Interviewer: The target is the bacterial phosphocarrier protein HPr: MLERKITIQNKLGIHARPASLLAKEAIKFKSQCFVIKKGNKFNCKSIMSILSMGGKQGEEVSLEILGEDEREAFESLIALFESNFGE

The starting nanobody, numbered sequentially along its chain, is: QLQLVESGGGLVQAGGSMRLSCAASRNLSGYEVGWHRQAPGKQRELVAKIIGVIINYADSVKGRFTISRDNTKNTVYLQMNSLKVEDTAVYYCAALYFRNKETYWGQGTQVTVSS

Predicted structure:
């Protein structure tokens, strides 16, 4: 299992476009992919789950990845967050 | 150290197609991978880049070039269709690792488009 705290830097937070990109990338991996915000887990493979999490600029979340391809999933999802989902 | 090796370049007639490959020495998850080109006497310019599902193209190649990757082969491709003489250049693969901001470059492959 791999974990990392991330600060959301997108000016509009995790709105529909970042949520869609996150889910599309996460579904490529066999690993379970969750974002944890204020103790609640949100499935990265579900756009609806990510949108229900919300997430505003400056908020801290944790990425939690578990599975056989967890290293690749972790690196890829971290890169999406650190690139601000291309925004 | 990440090593990148480009291949697939050569001579092609205008209107033709060519696919370039960039083979990496390890997995490219966590990297932004891009193709750049440098024509004689000109500055190196970005052609296309890919990070996860996010893809960007230079305006001059949109609709003609397609970047893609095969994670099982640690390889990134550039499919070039409807080639023009203006596409003649040395094409370089570059990879940026976001965690340390380091950029790694390949040696380049020559693409020559003849009329």
């Amino acid at each position: 299992m791999l974990e990392r705290k991330i600060t959301i830097q997108n000016k509009l937070g995790i709105h529909a476009r970042p949520a869609s990109l996150l889910a599309k990338e996460a579904i490529k991996f066999k690993s379970q992919c969750f974002v944890i915000k204020k103790g609640n887990k949100f499935n990265c493979k579900s756009i609806m789950s990510i949108l229900s999490m919300g997430g505003k600029q400056g908020e801290e979340v944790s990425l939690e990845i578990l599975g056989e391809d967890e290293r690749e999933a972790f690196e890829s999802l971290i890169a999406l967050f650190e690139s601000n989902f291309g925004e | 150290q990440l090593q990148l090796v480009e291949s697939g370049g050569g001579l092609v007639q205008a209107g033709g197609s060519m696919r370039l490959s960039c083979a990496a020495s390890r997995n490219l998850s966590g990297y932004e991978v891009g193709w750049h080109r440098q024509a004689p006497g000109k500055q190196r310019e970005l052609v296309a880049k890919i990070i996860g599902v996010i893809i960007n193209y230079a305006d001059s190649v949109k609709g003609r070039f397609t970047i893609s990757r095969d994670n099982t082969k640690n390889t990134v491709y550039l499919q070039m269709n409807s080639l023009k003489v203006e596409d003649t250049a040395v094409y370089y693969c570059a990879a940026l690792y976001f965690r340390n901001k380091e950029t790694y470059w390949g040696q380049g492959t020559q693409v020559t488009v003849s009329s």

Designer: All the structures and outcomes here are computed predictions, and none comes from measuring binding.

Interviewer: The first round is S29R, in the binder's CDR1 loop. What happens?

Designer: It is predicted to bind far worse. Ser29 rests against target Glu72, so arginine might seem a natural partner, yet the variant has no reliable modelled pose. That leaves no new contacts to explain the drop. The starting design remains the parent, the one on which further replacements are made.

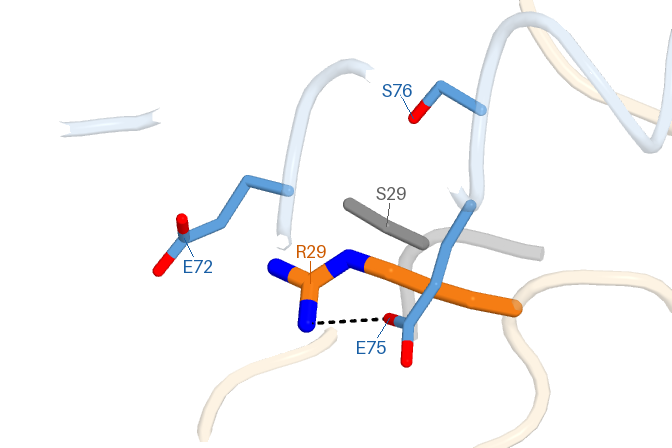
S29R, with the old side chain in gray, the new one in orange, and target Glu72, Glu75 and Ser76 in blue. Dashes in these pictures mark polar contacts in a single prediction; the description keeps to bonds found in a majority of the models.

Interviewer: What about G52A/F98I, in CDR2 and CDR3?

Designer: The pair ranks far higher and becomes the parent. Gly52 only grazes target Glu25, Lys28 and Ser76, whereas Ala52 packs against Glu25 and Leu80. Phe98 lies against target Ser83, while Ile98 meets Ala79 and Glu82. The added methyl may fill a small gap, and isoleucine may fit the helix more closely, but neither replacement can be credited alone.

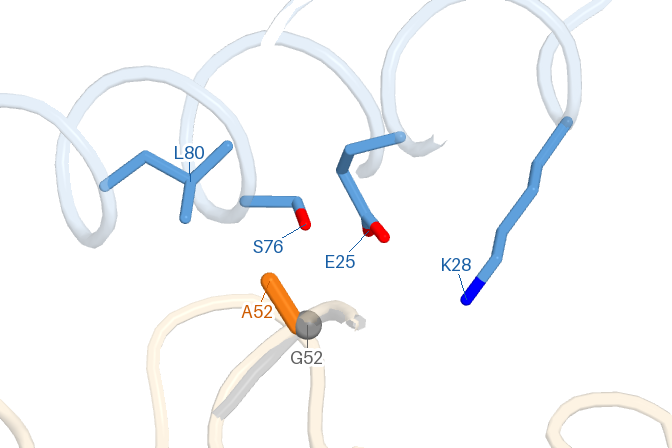
G52A with target Glu25, Lys28, Ser76 and Leu80.

Interviewer: How does I51M/R99D fare, in the same two loops?

Designer: Predicted binding is far weaker, so the parent stays. Ile51 contacts target Ala79. Arg99, though near the positive target Arg4, makes a salt bridge to Glu75 and leans on Ile78. The variant cannot be placed with confidence. Aspartate would plausibly repel Glu75, but its effect cannot be separated from the methionine's.

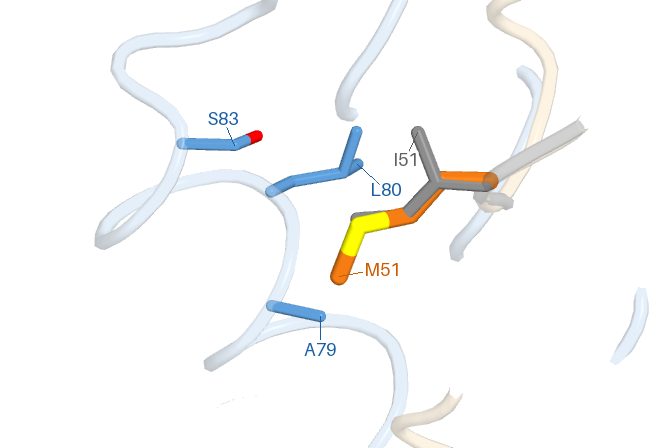
I51M laid onto the parent's pose, with target Ala79, Leu80 and Ser83.

Interviewer: And R99K by itself?

Designer: It ranks lower, and Arg99 is kept. Lysine still sits near target Arg4, but loses both the Glu75 salt bridge and the Ile78 packing. Positive charge alone seems insufficient: arginine's longer reach and broad guanidinium group may be what allow those contacts.

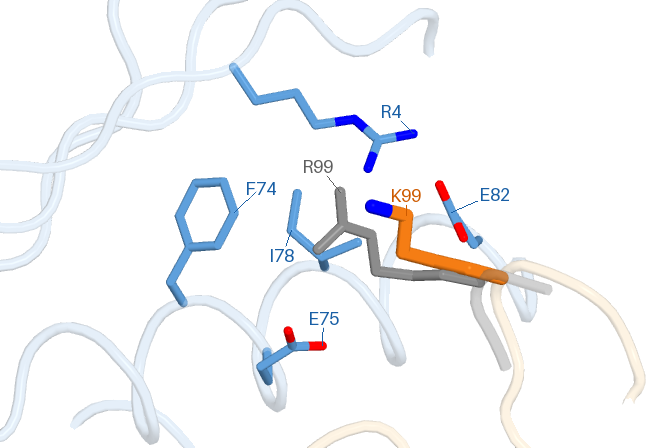
R99K with target Arg4, Phe74, Glu75, Ile78 and Glu82.

Interviewer: What does I54N do in CDR2?

Designer: Predicted affinity decreases sharply. Ile54 sits against a hydrophobic cluster of target Leu21, Leu80 and Phe85, and with asparagine no dependable pose emerges. The two side chains are similar in size, so the likely cost is putting a polar amide among groups that cannot hydrogen-bond to it. Isoleucine stays.

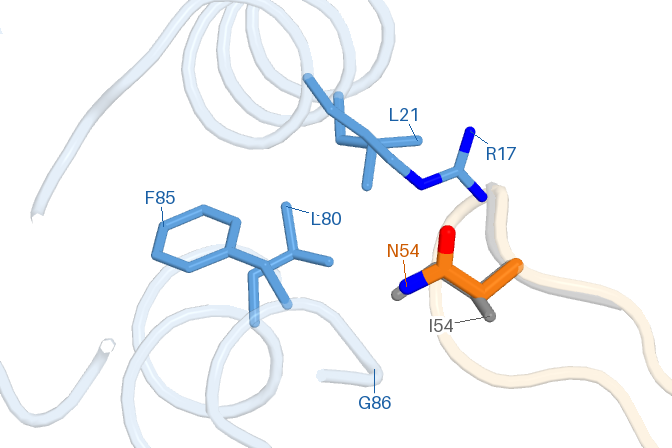
I54N laid onto the parent's pose, with target residues including Leu21, Leu80 and Phe85.

Interviewer: How does I51L compare with the parent?

Designer: It is predicted to bind better and is carried forward. Ile51 packs against target Ala79, while Leu51 only brushes Ala79, Leu80 and Ser83, so the contacts do not explain the gain. Leucine keeps the hydrophobic character and moves the branch one carbon farther from the backbone, which might ease the loop's fit.

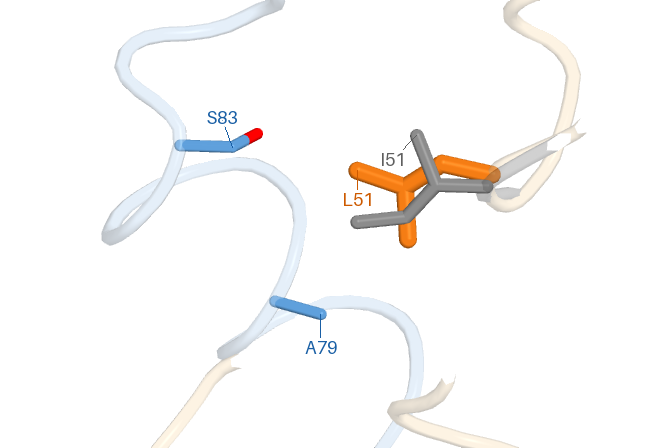
I51L with target Ala79 and Ser83.

Interviewer: Back in CDR3, what comes of R99N?

Designer: The predicted effect is strongly negative, and the parent is unchanged. Arginine's salt bridge to target Glu75 and its packing against Ile78 give way to glancing contacts with Glu3 and Arg4. Asparagine is neutral and much shorter, so it probably supplies neither the charge pairing nor the hydrocarbon surface this site favors.

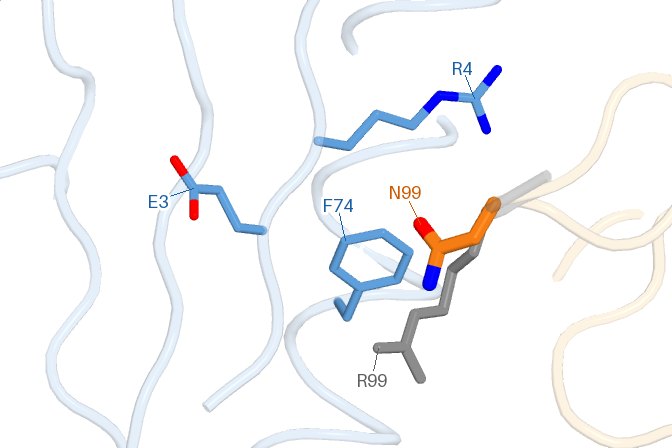
R99N with the parent laid onto the variant's pose, beside target Glu3, Arg4 and Phe74.

Interviewer: Where does G30D, in CDR1, rank?

Designer: Far lower, so glycine is retained. Gly30 lies just within reach of target Glu75, Ser76 and Ala79, and the aspartate variant has no trustworthy placement. A side chain here may crowd the target helix, and a negative charge near Glu75 could add repulsion.

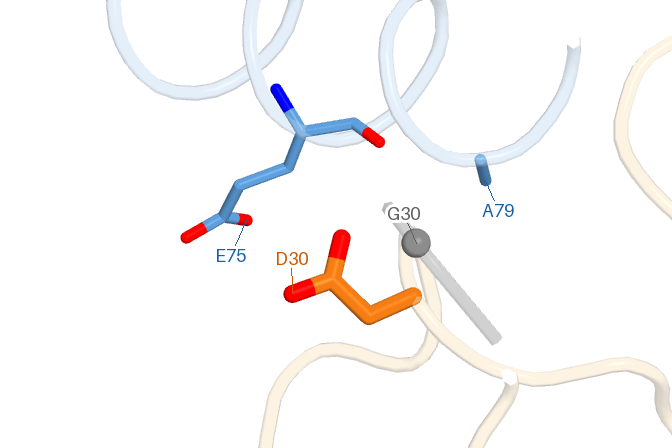
G30D with target Glu75 and Ala79.

Interviewer: And N27D, in the same loop?

Designer: Predicted binding is about the same, and the parent keeps Asn27. Asparagine makes only faint contact with target Glu72, and aspartate puts a like charge near it. That would ordinarily be unfavorable, but this position seems peripheral, where water could screen the repulsion.

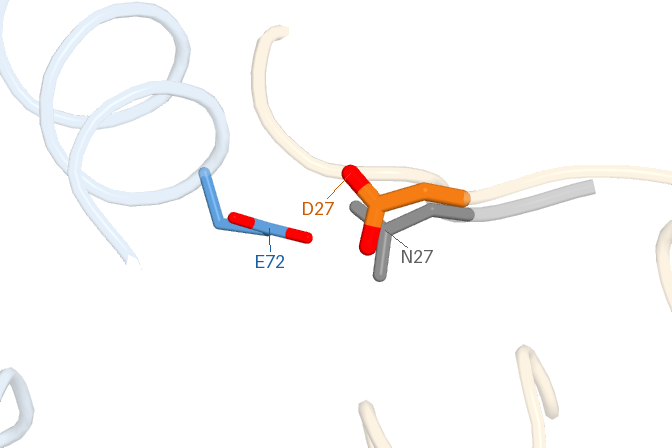
N27D with target Glu72.

Interviewer: What is the result of A52R, in CDR2?

Designer: It is predicted to bind much worse. Alanine's methyl fits against target Glu25 and Leu80, while the arginine variant finds no convincing pose. Arginine could in principle pair with the glutamate, but there is probably too little room for so long a side chain. Ala52 remains.

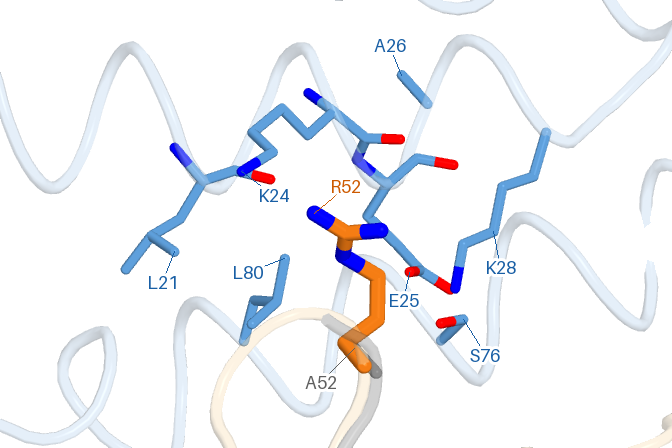
A52R laid onto the parent's pose, with target residues including Glu25, Lys28, Ser76 and Leu80.

Interviewer: How about L51K, next door?

Designer: Predicted affinity decreases greatly, so Leu51 stays. Leucine only skims target Ala79, Leu80 and Ser83, yet with lysine the binder's placement becomes uncertain. A charged amine may be poorly accommodated beside this largely nonpolar patch. Light contact does not mean that a position accepts any side chain.

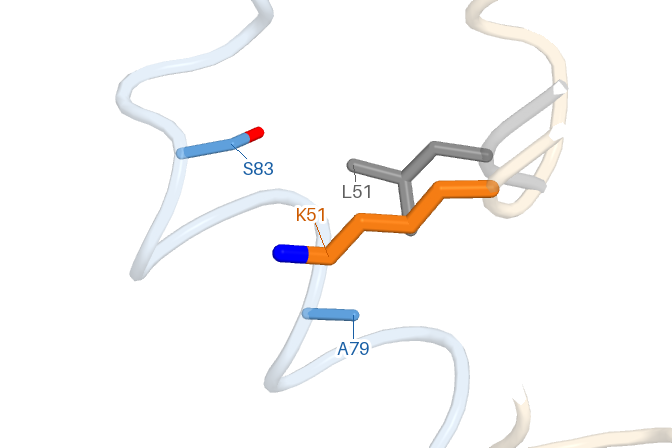
L51K with target Ala79 and Ser83.

Interviewer: This round combines A52K/V53K. What is predicted?

Designer: The pair ranks far lower and is not kept. In the parent, Ala52 meets target Glu25 and Leu80, while Val53 packs against Leu21, Lys24 and Glu25 and hydrogen-bonds to Glu25 through its backbone. The variant has no reliable pose. Crowding at binder position 52 and repulsion between the new Lys53 and target Lys24 are both plausible, but this round cannot tell them apart.

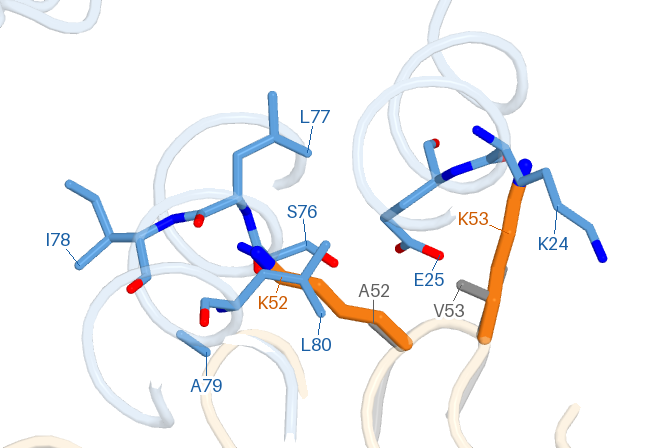
A52K/V53K laid onto the parent's pose, with target residues including Lys24, Glu25, Ser76 and Leu80.

Interviewer: Returning to CDR1, what does S29F do?

Designer: Predicted binding is stronger, and this becomes the parent. The binder's new Phe29 keeps serine's contact with target Glu72 and also reaches the target's own Phe29, in a loop. Packing between the two aromatic residues is a reasonable explanation. Since arginine ranks far lower here, the benefit seems to depend on the ring's shape or hydrophobicity more than on size alone.

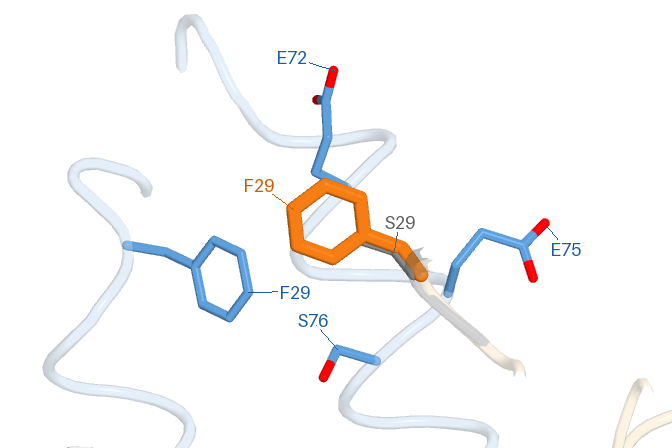
S29F on the binder, with target Phe29, Glu72, Glu75 and Ser76.

Interviewer: What happens with V53E, in CDR2?

Designer: The predicted effect is large and negative, so Val53 is retained. Glutamate still touches target Lys24 and gains a salt bridge to Lys28. However, it loses valine's packing with Leu21 and Glu25, along with the backbone hydrogen bond, and brings its charge close to Glu25. The new salt bridge apparently cannot make up for that repulsion and the lost fit.

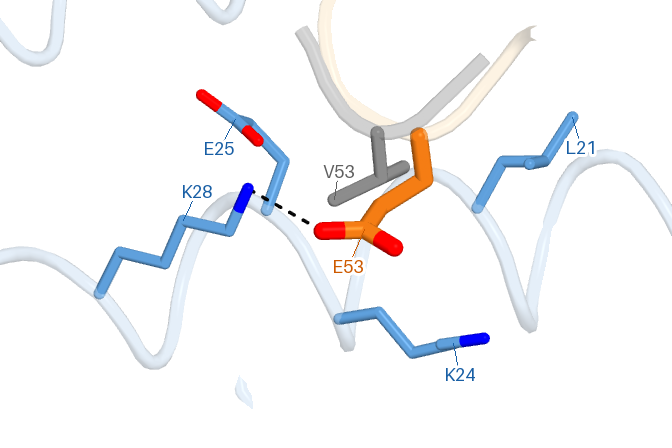
V53E with target Leu21, Lys24, Glu25 and Lys28.

Interviewer: And Y97T, in CDR3?

Designer: It is predicted to bind worse, and tyrosine stays. Tyr97 both packs against target Glu75 and hydrogen-bonds to it, while the shorter threonine makes no consistent target contact. Its binder neighbors change too: Ile98 loses target Ala79, and Arg99 loses the Glu75 salt bridge and the Ile78 packing. This suggests that tyrosine helps hold the whole stretch against the helix.

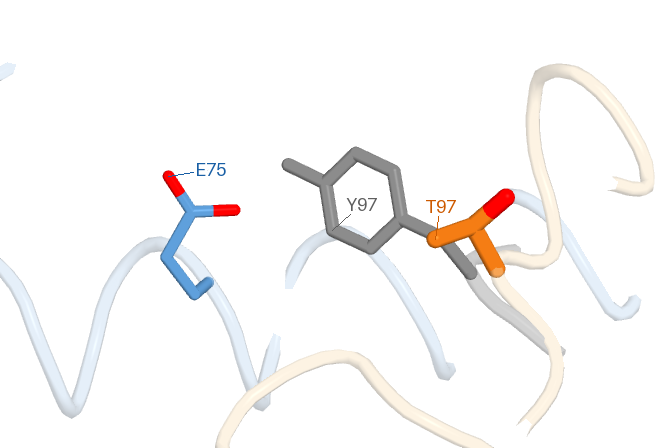
Y97T with target Glu75.

Interviewer: How does R99F fare?

Designer: It ranks far lower, leaving Arg99 in place. Phenylalanine packs against target Glu75 and Ile78 and removes the like charge near Arg4, but it cannot form a salt bridge. Lysine and asparagine also lack that bridge, which points to the pairing with Glu75 as an important part of arginine's contribution.

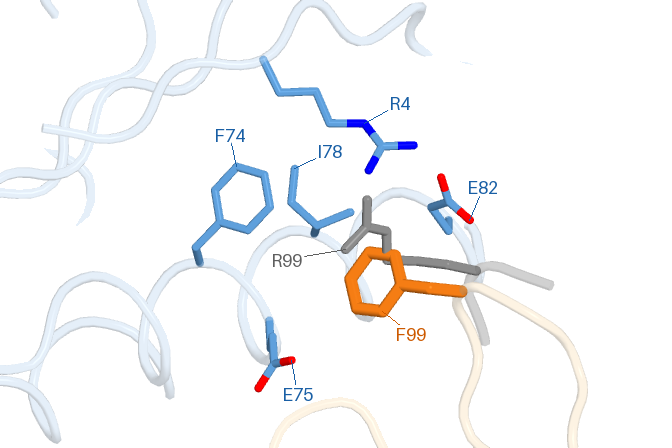
R99F with target Arg4, Phe74, Glu75, Ile78 and Glu82.

Interviewer: What about G30N, in CDR1?

Designer: Predicted binding is much weaker, so the parent keeps Gly30. Like glycine, asparagine only grazes target Glu75 and Ala79, but contacts shift elsewhere. Binder Phe29 gains packing against Glu75, while Tyr97 loses its hydrogen bond and packing there and Arg99 loses its salt bridge. Both asparagine and aspartate rank far lower, so charge is unlikely to be the whole cause. The loop may need glycine's small size or backbone freedom.

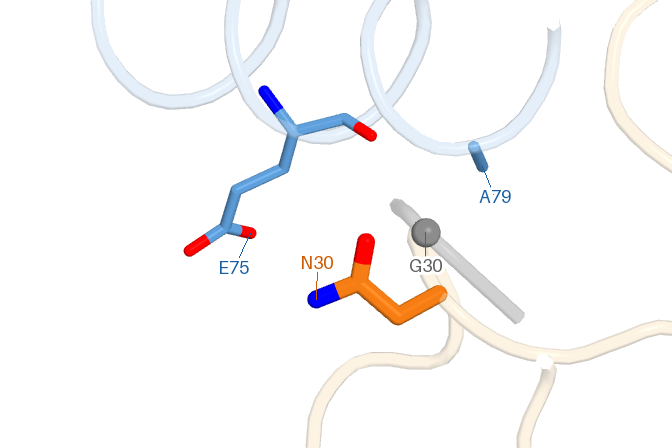
G30N with target Glu75 and Ala79.

Interviewer: Which design ranks highest overall?

Designer: The one carrying S29F/I51L/G52A/F98I. It is predicted to bind far better than the starting design, and its interface is modelled with confidence. Its sequence is: QLQLVESGGGLVQAGGSMRLSCAASRNLFGYEVGWHRQAPGKQRELVAKILAVIINYADSVKGRFTISRDNTKNTVYLQMNSLKVEDTAVYYCAALYIRNKETYWGQGTQVTVSS

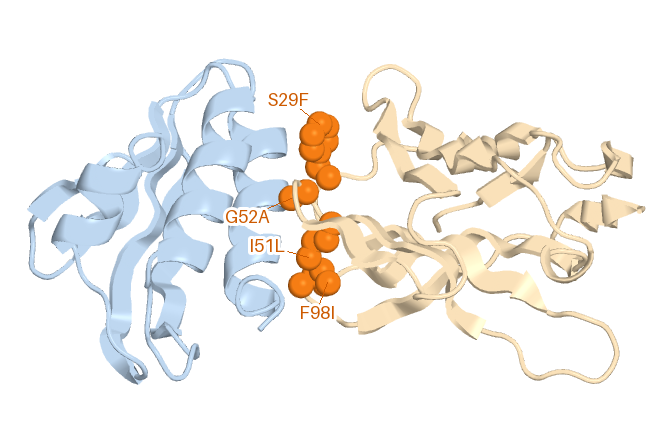
The whole final complex, with the target in pale blue, the binder in pale orange, and the side chains that differ from the start as orange spheres.

Interviewer: So what does this target want from a binder?

Designer: In CDR2, the predictions favor nonpolar side chains of modest size: Ile54 on target Leu21, Leu80 and Phe85, Val53 against Leu21, Lys24 and Glu25 with its backbone hydrogen bond, and a small Ala52 beside Glu25 and Leu80. Leucine is preferred at binder position 51, despite its light contact.

In CDR3, they favor Tyr97 and Arg99 converging on target Glu75, with Ile98 along Ala79, Glu82 and Ser83, although the gain from Ile98 and Ala52 is seen only jointly. In CDR1, they favor an aromatic ring at position 29, reaching target Phe29 and Glu72, and glycine at 30. Binder position 27 takes asparagine or aspartate about equally.

The predictions disfavor long or charged side chains at binder positions 52 and 53, lysine at 51, a polar amide at 54, arginine at 29, and aspartate or asparagine at 30. They also disfavor replacements that cost Tyr97 or Arg99 its hold on target Glu75, even when new packing appears in exchange.